# A nanobody interface with the sulfur carrier protein ThiS

The target was the sulfur carrier protein ThiS from Bacillales.

Target sequence: MNIKVNEETMDVPADLKTIEDFRVHFNLAEKKAMIEHNEVALKPEEYEQTALAEGDQILVMRFVGGG

Starting nanobody, numbered sequentially rather than by an antibody scheme: EVQLVESGGRLVRTGGSLRLSCAASGFTISTYVMGWFRQAPGKEREVVAAILSRSSITWHADFVKGRFTISRDNAKNTVYLQMNSLKPEDTAVYYCAAIDKSQVKEIDVEFHYWGQGTQVTVSS

Modelled complex:
């Protein structure tokens, strides 16, 4: 399955069904990254119910600085 | 030319409230990721909050969660930071920052444009 993540097109396993599956696959849950799916910013409670599909555009952002 | 101008910083007492403004020019904020940062004397600059382009979806750092709220007014091309329950450790210069959403490459966002900062001082 081909999707676009930020500026990179990548081939991901077809058994990734949801945005939560995508987050787990890339270890994004521990990074507290924000997700925009096809121009729609997602709240954490929406990750498991948002389908991941061929040709999707995912914007992944983590806000760093400080510490 | 892109410019960000912060305002609203002042001296307030512990427990007080303050609203910062960031007026943007040279671009439309609705197509950018906007953020607030702060830097206290002798400390590294740290991210406070961010707001995604066209949505009302926001992110806040854990140390301000429940006390600070980022918001925007697209008609005024302005981003706000509402600061409640202020503490002496919130004393810092607060900066507005921006990046075009299409230029986000790395997962760790690196903001391209920065304002000059506005001083917030919280006294006991």
């Amino acid at each position: 399955m081909n999707i676009k993540v930020n500026e990179e097109t990548m081939d991901v396993p077809a058994d990734l069904k949801t945005i939560e599956d995508f987050r787990v696959h890339f270890n994004l849950a521990e990074k507290k990254a924000m997700i925009e799916h096809n121009e729609v910013a997602l709240k954490p409670e929406e990750y498991e119910q948002t389908a991941l599909a061929e040709g999707d555009q995912i914007l992944v952002m983590r806000f760093v600085g400080g510490g | 030319e892109v410019q960000l101008v912060e305002s609203g910083g002042r001296l307030v007492r512990t427990g007080g409230s303050l609203r910062l403004s960031c007026a943007a020019s040279g671009f439309t904020i609705s197509t950018y990721v906007m953020g607030w940062f702060r830097q206290a004397p002798g400390k590294e600059r740290e991210v406070v909050a961010a707001i995604l382009s066209r949505s009302s979806i926001t992110w806040h750092a854990d140390f301000v969660k429940g006390r600070f709220t980022i918001s925007r007014d697209n008609a005024k091309n302005t981003v706000y930071l509402q600061m409640n329950s202020l503490k002496p450790e919130d004393t810092a210069v607060y900066y507005c920052a921006a990046i075009d959403k299409s230029q986000v490459k790395e997962i760790d966002v690196e903001f391209h444009y920065w304002g000059q900062g506005t001083q917030v001082t919280v006294s006991s």

All structures and binding outcomes here are in silico predictions from a model of the interface, not measurements.

## The CDR3 loop

In step 1, p.Lys101His underperformed in silico against the starting nanobody, which served as the reference, meaning the best design so far. Lys101 had formed salt bridges with target Glu36 and Glu39 and rested against Glu36 and Leu59. The variant could not be placed reliably on ThiS. A shorter, mostly neutral histidine would presumably have given up the charge pairing, with nothing in this background to compensate.

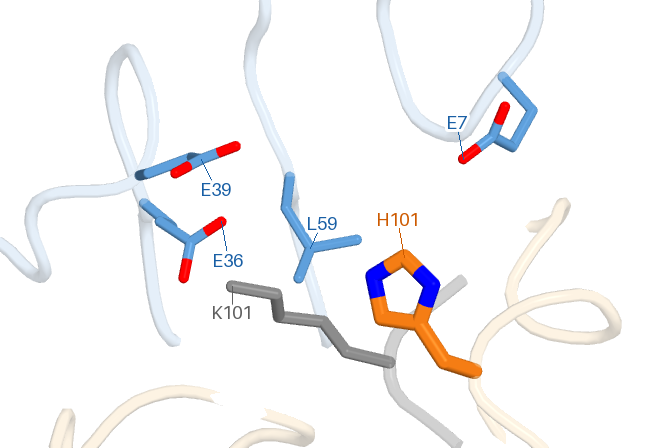
The p.Lys101His edit, with the old side chain in gray, the new one in orange, and target Glu7, Glu36, Glu39 and Leu59 in blue. Only one of the repeated predictions is pictured each time, with dashes for its possible hydrogen bonds; the text counts only contacts that most of the models share.

Step 2, p.Asp100Ala, left predicted binding about the same and was not kept. Neither side chain at this CDR3 position held a steady contact with ThiS. The neighbouring binder Lys101 stopped packing against target Glu36, at no evident cost.

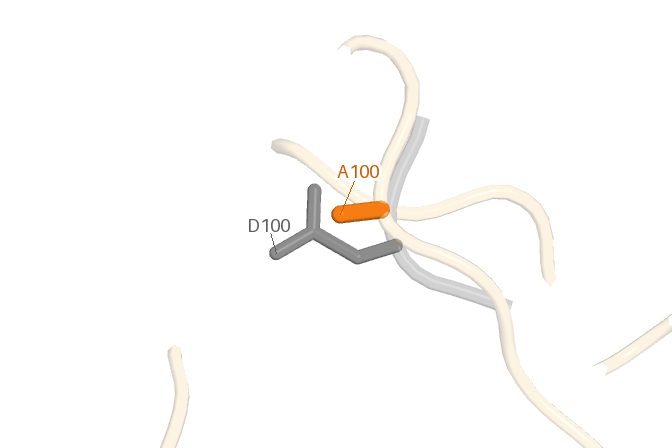
The p.Asp100Ala edit, with no target residue near enough to draw.

The predicted effect of p.Ile107Pro in step 3 was neutral, so the reference stood. Like isoleucine, proline lay against target Val60 and kept a main-chain hydrogen bond with the backbone of target Arg62. Proline has no amide hydrogen to donate, which suggests that the binder supplied the carbonyl of this bond.

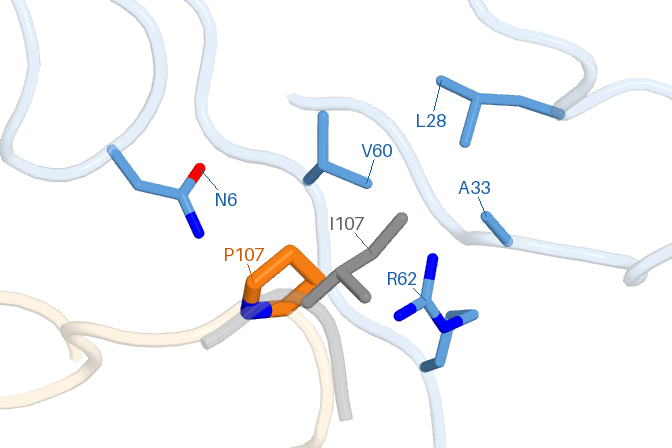
The p.Ile107Pro edit among target Asn6, Leu28, Ala33, Val60 and Arg62.

In step 4, p.Asp108Pro was predicted to weaken binding and was set aside. Asp108 had formed a salt bridge with target Arg62 and touched Val64. Proline touched both residues but offered no charge. Two nearby hydrogen bonds also disappeared, from the backbone of binder Lys105 to target Asn6 and between the backbones of binder Ile107 and target Arg62. Both the lost charge and a distorted loop may have contributed.

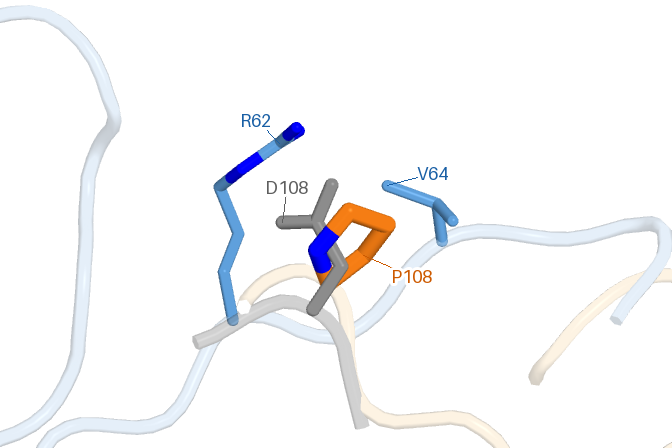
The p.Asp108Pro edit beside target Arg62 and Val64.

## The hydrophobic face and its surroundings

With p.Ala50Leu in step 5, the modelled interface deteriorated sharply, and the edit was dropped. Ala50, in CDR2, had set its methyl group against the ring of target Phe63. The leucine variant had no dependable binding geometry. Although leucine is more hydrophobic, it probably needed more room than the ring left available.

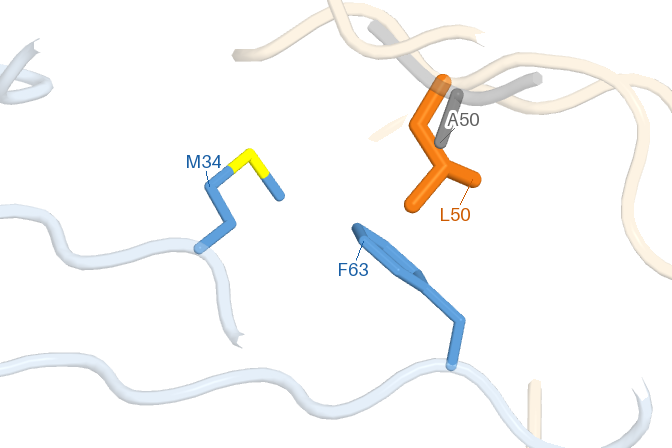
The p.Ala50Leu edit with target Met34 and Phe63.

Step 6, p.Val104Ala, was predicted to diminish binding greatly, so valine stayed. This CDR3 residue had covered target Leu59 and Met61, two nonpolar side chains on one strand. No convincing complex emerged with alanine, which was plausibly too short to cover the same patch.

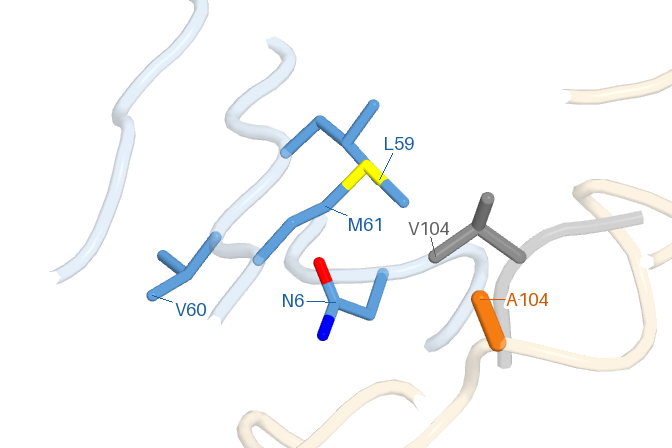
The p.Val104Ala edit facing target Asn6, Leu59, Val60 and Met61.

In step 7, p.Ile99Val made no appreciable difference in silico and was not adopted. Neither residue at this position near the start of CDR3 engaged ThiS consistently, so trimming the side chain apparently removed nothing the interface relied on.

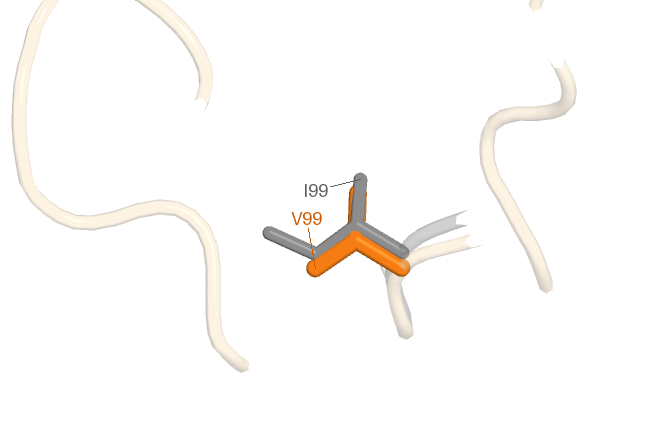
The p.Ile99Val edit, with no target residue within drawing range.

The predicted effect of step 8, p.Val109Glu, was negative, leaving the reference unchanged. Val109 in CDR3 had nestled against target Met61 and Phe63 while its main chain hydrogen-bonded to that of target Arg62. The variant's placement was uncertain, but a carboxylate would likely have paid a penalty for shedding water beside these nonpolar groups.

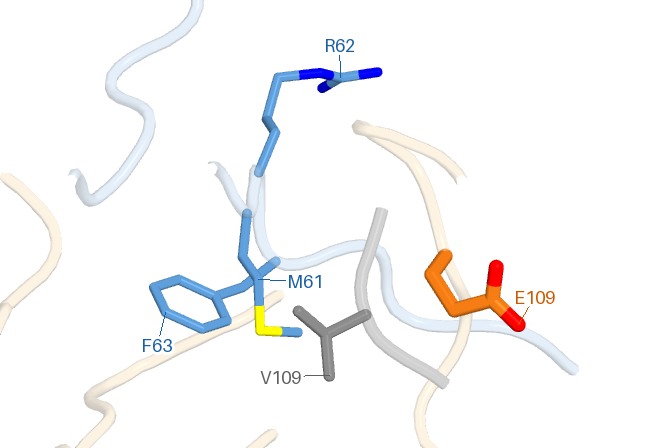
The p.Val109Glu edit next to target Met61, Arg62 and Phe63.

In step 9, p.Ile57Val was predicted to boost binding greatly, and the variant became the reference. Ile57, in CDR2, had touched target Ala41 and Lys43. Valine kept both contacts and added Leu42, while binder Lys101 ceased to pack against target Leu59. The smaller branched side chain may have let CDR2 settle more closely against this target loop, although the modest change in contacts hardly accounts for so large a gain.

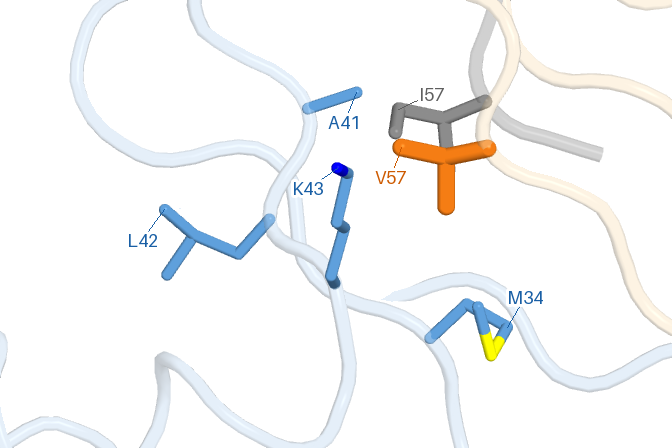
The p.Ile57Val edit with target Met34, Ala41, Leu42 and Lys43.

Step 10, p.Val109Pro, underperformed the new reference by a wide margin in silico and was discarded. Proline still touched target Met61 but lost both the contact with Phe63 and the backbone hydrogen bond with Arg62, as might be expected on removing an amide hydrogen. The losses spread: binder Val47, Leu52 and Val57 parted from target Val64, Phe63 and Leu42, respectively. Val109 therefore seemed to help seat the wider binding surface.

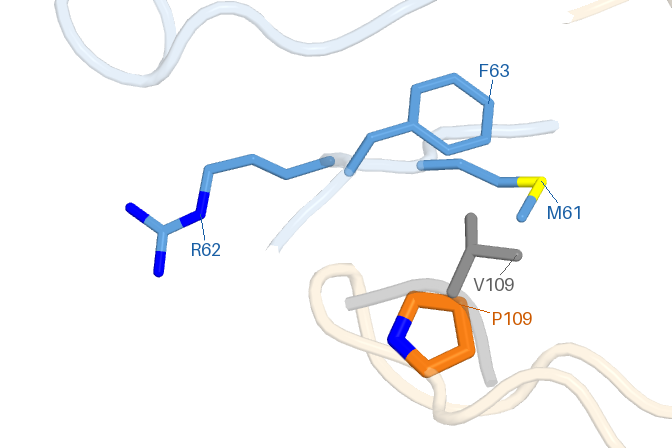
The p.Val109Pro edit alongside target Met61, Arg62 and Phe63.

## The target strands and their charged borders

In step 11, p.Asp108Glu left the modelled interface about as favorable as before, and aspartate was retained. Glutamate preserved the salt bridge with target Arg62 and the contact with Val64, and its longer chain also lay against Arg62. The site appeared to accept either length of acidic side chain.

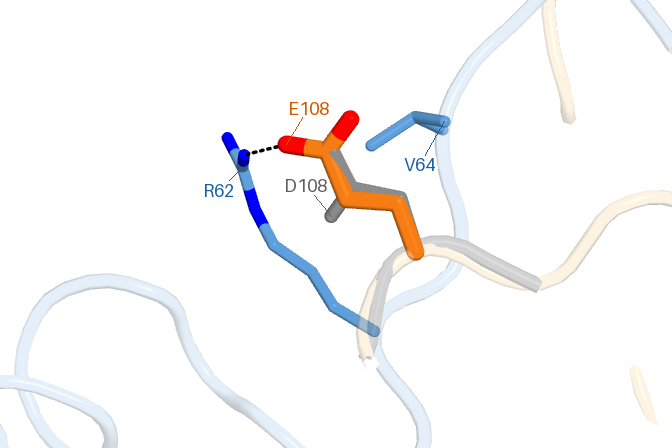
The p.Asp108Glu edit with target Arg62 and Val64.

Step 12 combined p.Leu52Trp/p.Lys105Asn/p.Ile107His/p.Phe111Arg and was predicted to weaken binding severely, so none was kept. In the reference, Leu52 of CDR2 had fitted among target Met34, Ala41, Met61 and Phe63. In CDR3, Lys105 had engaged target Asn6 and Glu7, Ile107 had met target Val60 and Arg62, and Phe111 had leaned on target Phe63. The variant gave no trustworthy arrangement. Crowding by tryptophan and the exchange of nonpolar side chains for polar ones were both plausible causes, but no single edit could be blamed.

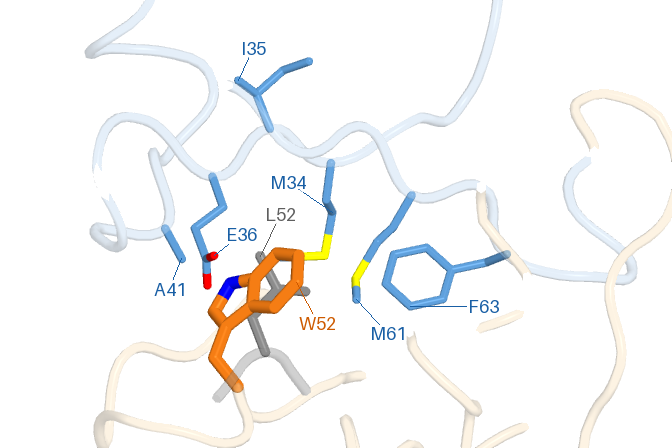
The p.Leu52Trp edit among target Met34, Ile35, Glu36, Ala41, Met61 and Phe63.

For p.Val57Ala/p.Trp59Tyr/p.Val104Thr/p.Val109Ile in step 13, the predicted effect was strongly negative, and the set was rejected. Binder Val57 had covered target Ala41, Leu42 and Lys43, and binder Trp59 had lain over target Met34 and Phe63. In CDR3, Val104 had touched target Leu59, while Val109 had engaged the target from Met61 to Phe63. Each edit was fairly conservative, yet together they left the complex poorly defined. Several small mismatches may have added up, or one may have dominated.

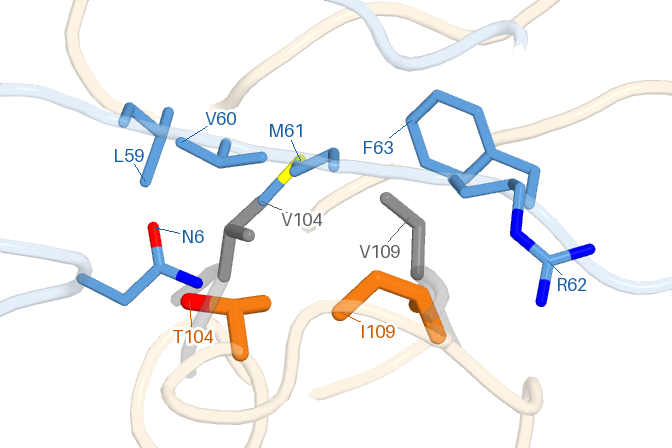
The p.Val104Thr/p.Val109Ile edits with target Asn6, Leu59, Val60, Met61, Arg62 and Phe63.

In step 14, p.Lys101Asn greatly underperformed in silico, so lysine remained. It had still been pairing with target Glu36 and Glu39, and the asparagine variant could not be positioned with confidence. As in step 1, the likely cost was giving up a long, positive side chain beside two acids without any other change.

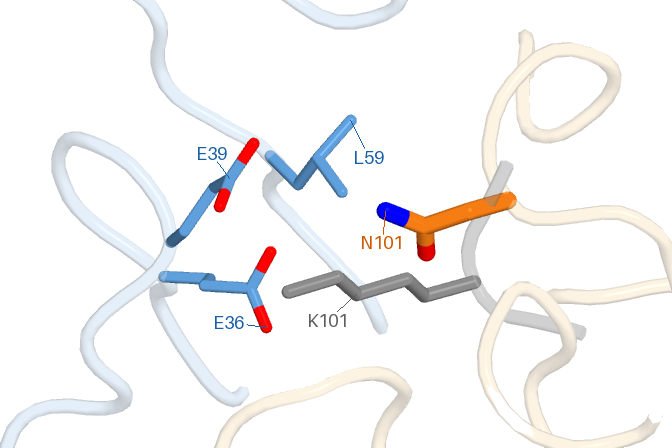
The p.Lys101Asn edit near target Glu36, Glu39 and Leu59.

With p.Val104Tyr in step 15, the modelled interface deteriorated markedly, and the reference was unchanged. Valine had rested on target Leu59, whereas the tyrosine variant yielded no reliable contacts to inspect. Taken with the alanine result, this suggested a site with a narrow size preference, underfilled by a methyl group and overfilled by an aromatic ring.

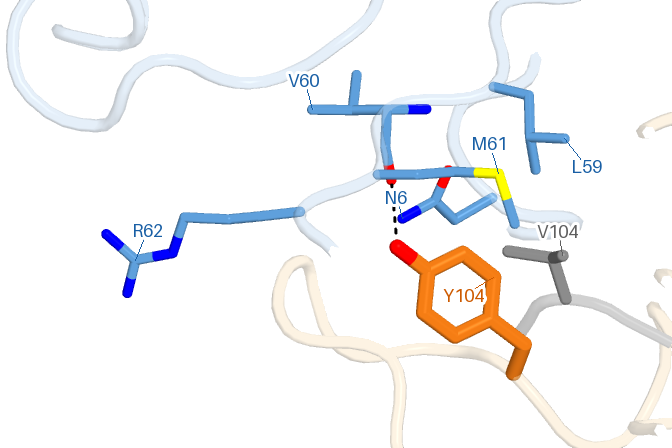
The p.Val104Tyr edit facing target Asn6, Leu59, Val60, Met61 and Arg62.

Step 16, p.Asp108Leu, was predicted to diminish binding sharply and was not carried forward. No well-defined complex was obtained. Leucine might have replaced the packing of aspartate against target Val64, but not its salt bridge with Arg62. Of the replacements tried here, only glutamate had matched the reference, pointing to negative charge as the useful property.

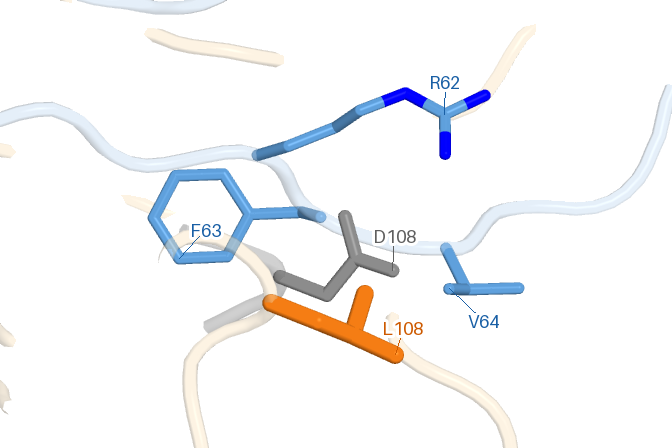
The p.Asp108Leu edit beside target Arg62, Phe63 and Val64.

In step 17, p.Ile107Leu had a strongly negative predicted effect and was dropped. Leucine nevertheless kept the contact with target Val60 and the backbone hydrogen bond with Arg62. Elsewhere, binder Val57, Trp59 and Lys101 gained contacts with target Met34, Lys32 and Leu59, respectively. Binder Val47 and Leu52 lost theirs with target Val64 and Phe63, and binder Ser53 lost a hydrogen bond to target Glu36. The different branching may have shifted the whole nanobody, but the local contacts did not explain why leucine was costly when proline had been tolerated.

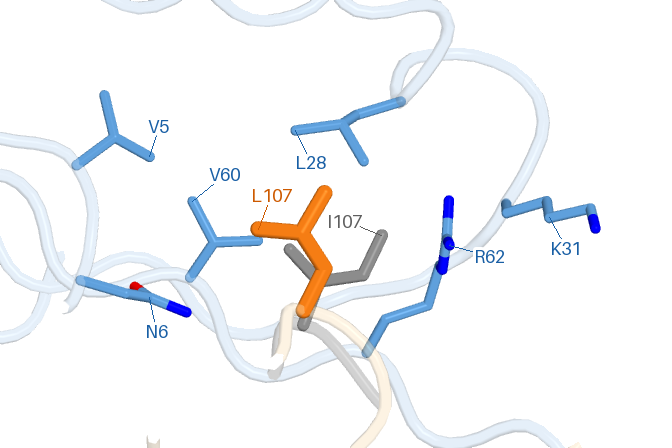
The p.Ile107Leu edit among target Val5, Asn6, Leu28, Lys31, Val60 and Arg62.

## The glycine tail and the acidic patch

In step 18, p.Glu110Gln was predicted to strengthen binding and joined Val57 in the reference. Glu110, in CDR3, had made no lasting target contact, and glutamine only grazed target Gly67. The clearer changes lay nearby: binder framework residue Phe37 packed against target Gly67, binder Arg45 gained a hydrogen bond to the backbone of target Gly66, and binder Phe111 formed a main-chain hydrogen bond with Gly67. Removing a negative charge near the target's C-terminus may have allowed its flexible tail to settle against the nanobody.

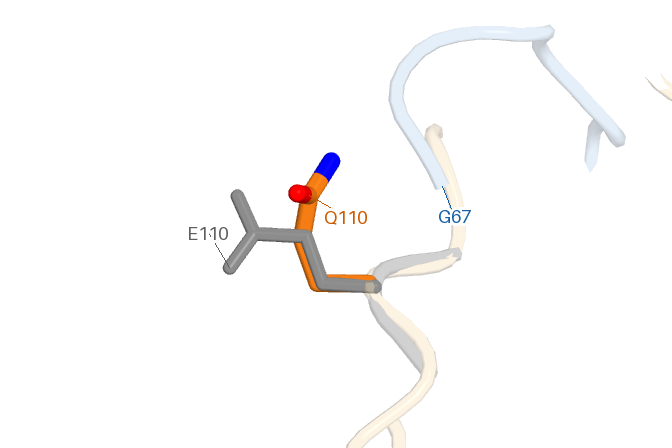
The p.Glu110Gln edit with target Gly67.

Step 19, p.Tyr32His/p.Arg54Tyr/p.Lys101His/p.Gln110Leu, outperformed that reference in silico, and all four edits were kept. His101 packed against target Glu36 and hydrogen-bonded to it, in place of the lysine's salt bridges with Glu36 and Glu39. Binder positions 32 in CDR1 and 54 in CDR2 had no stable target contact in either the reference or the variant, and Leu110 merely brushed target Gly67, as glutamine had. Along the tail, binder Phe37 and Arg45 gained packing against target Gly66, with Arg45 also pairing with it backbone to backbone. Binder Phe37 and Val47 stopped packing against target Gly65, and binder Ile107 lost contact with target Leu28.

No individual edit could take the credit. Because p.Lys101His had underperformed alone in the starting nanobody, either its effect depended on the surrounding sequence or the other edits outweighed its cost.

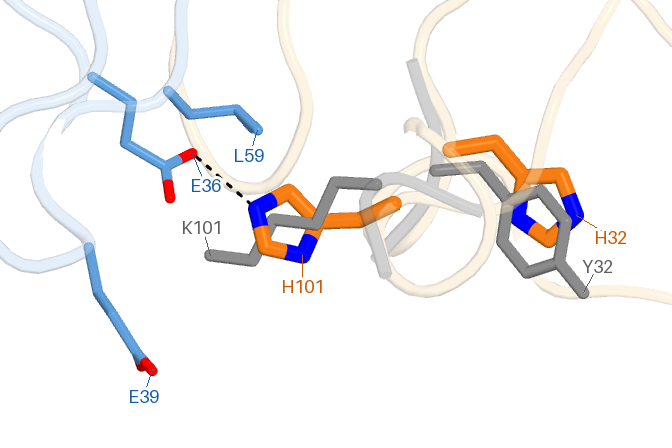
The p.Tyr32His/p.Lys101His edits with target Glu36, Glu39 and Leu59.

## The interface as a whole

The best design came from step 19 and carried p.Tyr32His/p.Arg54Tyr/p.Ile57Val/p.Lys101His/p.Glu110Leu relative to the start. It far outperformed the starting nanobody in silico, and its interface was modelled with confidence.

Final sequence: EVQLVESGGRLVRTGGSLRLSCAASGFTISTHVMGWFRQAPGKEREVVAAILSYSSVTWHADFVKGRFTISRDNAKNTVYLQMNSLKPEDTAVYYCAAIDHSQVKEIDVLFHYWGQGTQVTVSS

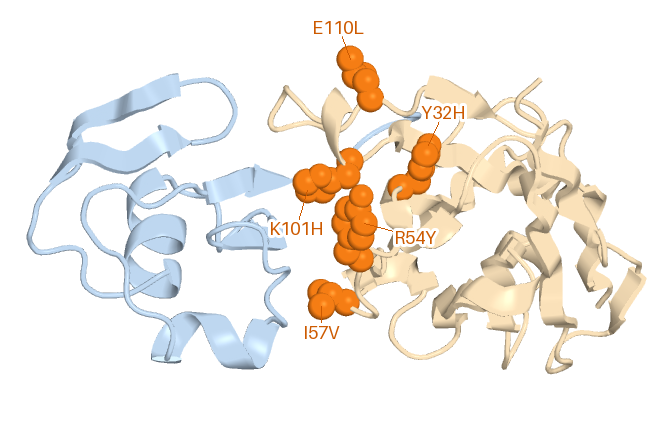
The final complex, with ThiS in pale blue, the nanobody in pale orange and the side chains that differ from the start as orange spheres.

The predictions favored a closely fitted nonpolar surround for target Phe63, supplied by binder Val33, Val47, Ala50, Leu52, Trp59, Val109 and Phe111. Fit appeared to matter more than bulk. The preferred binder residues were a small alanine at 50, a compact valine at 104 against target Leu59 and Met61, and valine rather than isoleucine at 57 against the target loop from Ala41 to Lys43.

Around target Arg62, they favored backbone hydrogen bonds from binder positions 107 and 109, with isoleucine or proline at 107, valine at 109 and an acidic residue between them. Target Glu36 was best met by a hydrogen-bond donor at binder position 101, either lysine or, in the final combination, histidine. An uncharged residue at binder position 110 went with closer engagement of the target's glycine tail, which in the final model lay along binder Phe37, Arg45, Val47, Phe111 and Trp114.

The binder changes that the predictions disfavored were added bulk at 50, a much smaller or larger side chain at 104, leucine at 107, loss of the acid at 108, glutamate or proline at 109, and histidine or asparagine as a lone replacement for Lys101.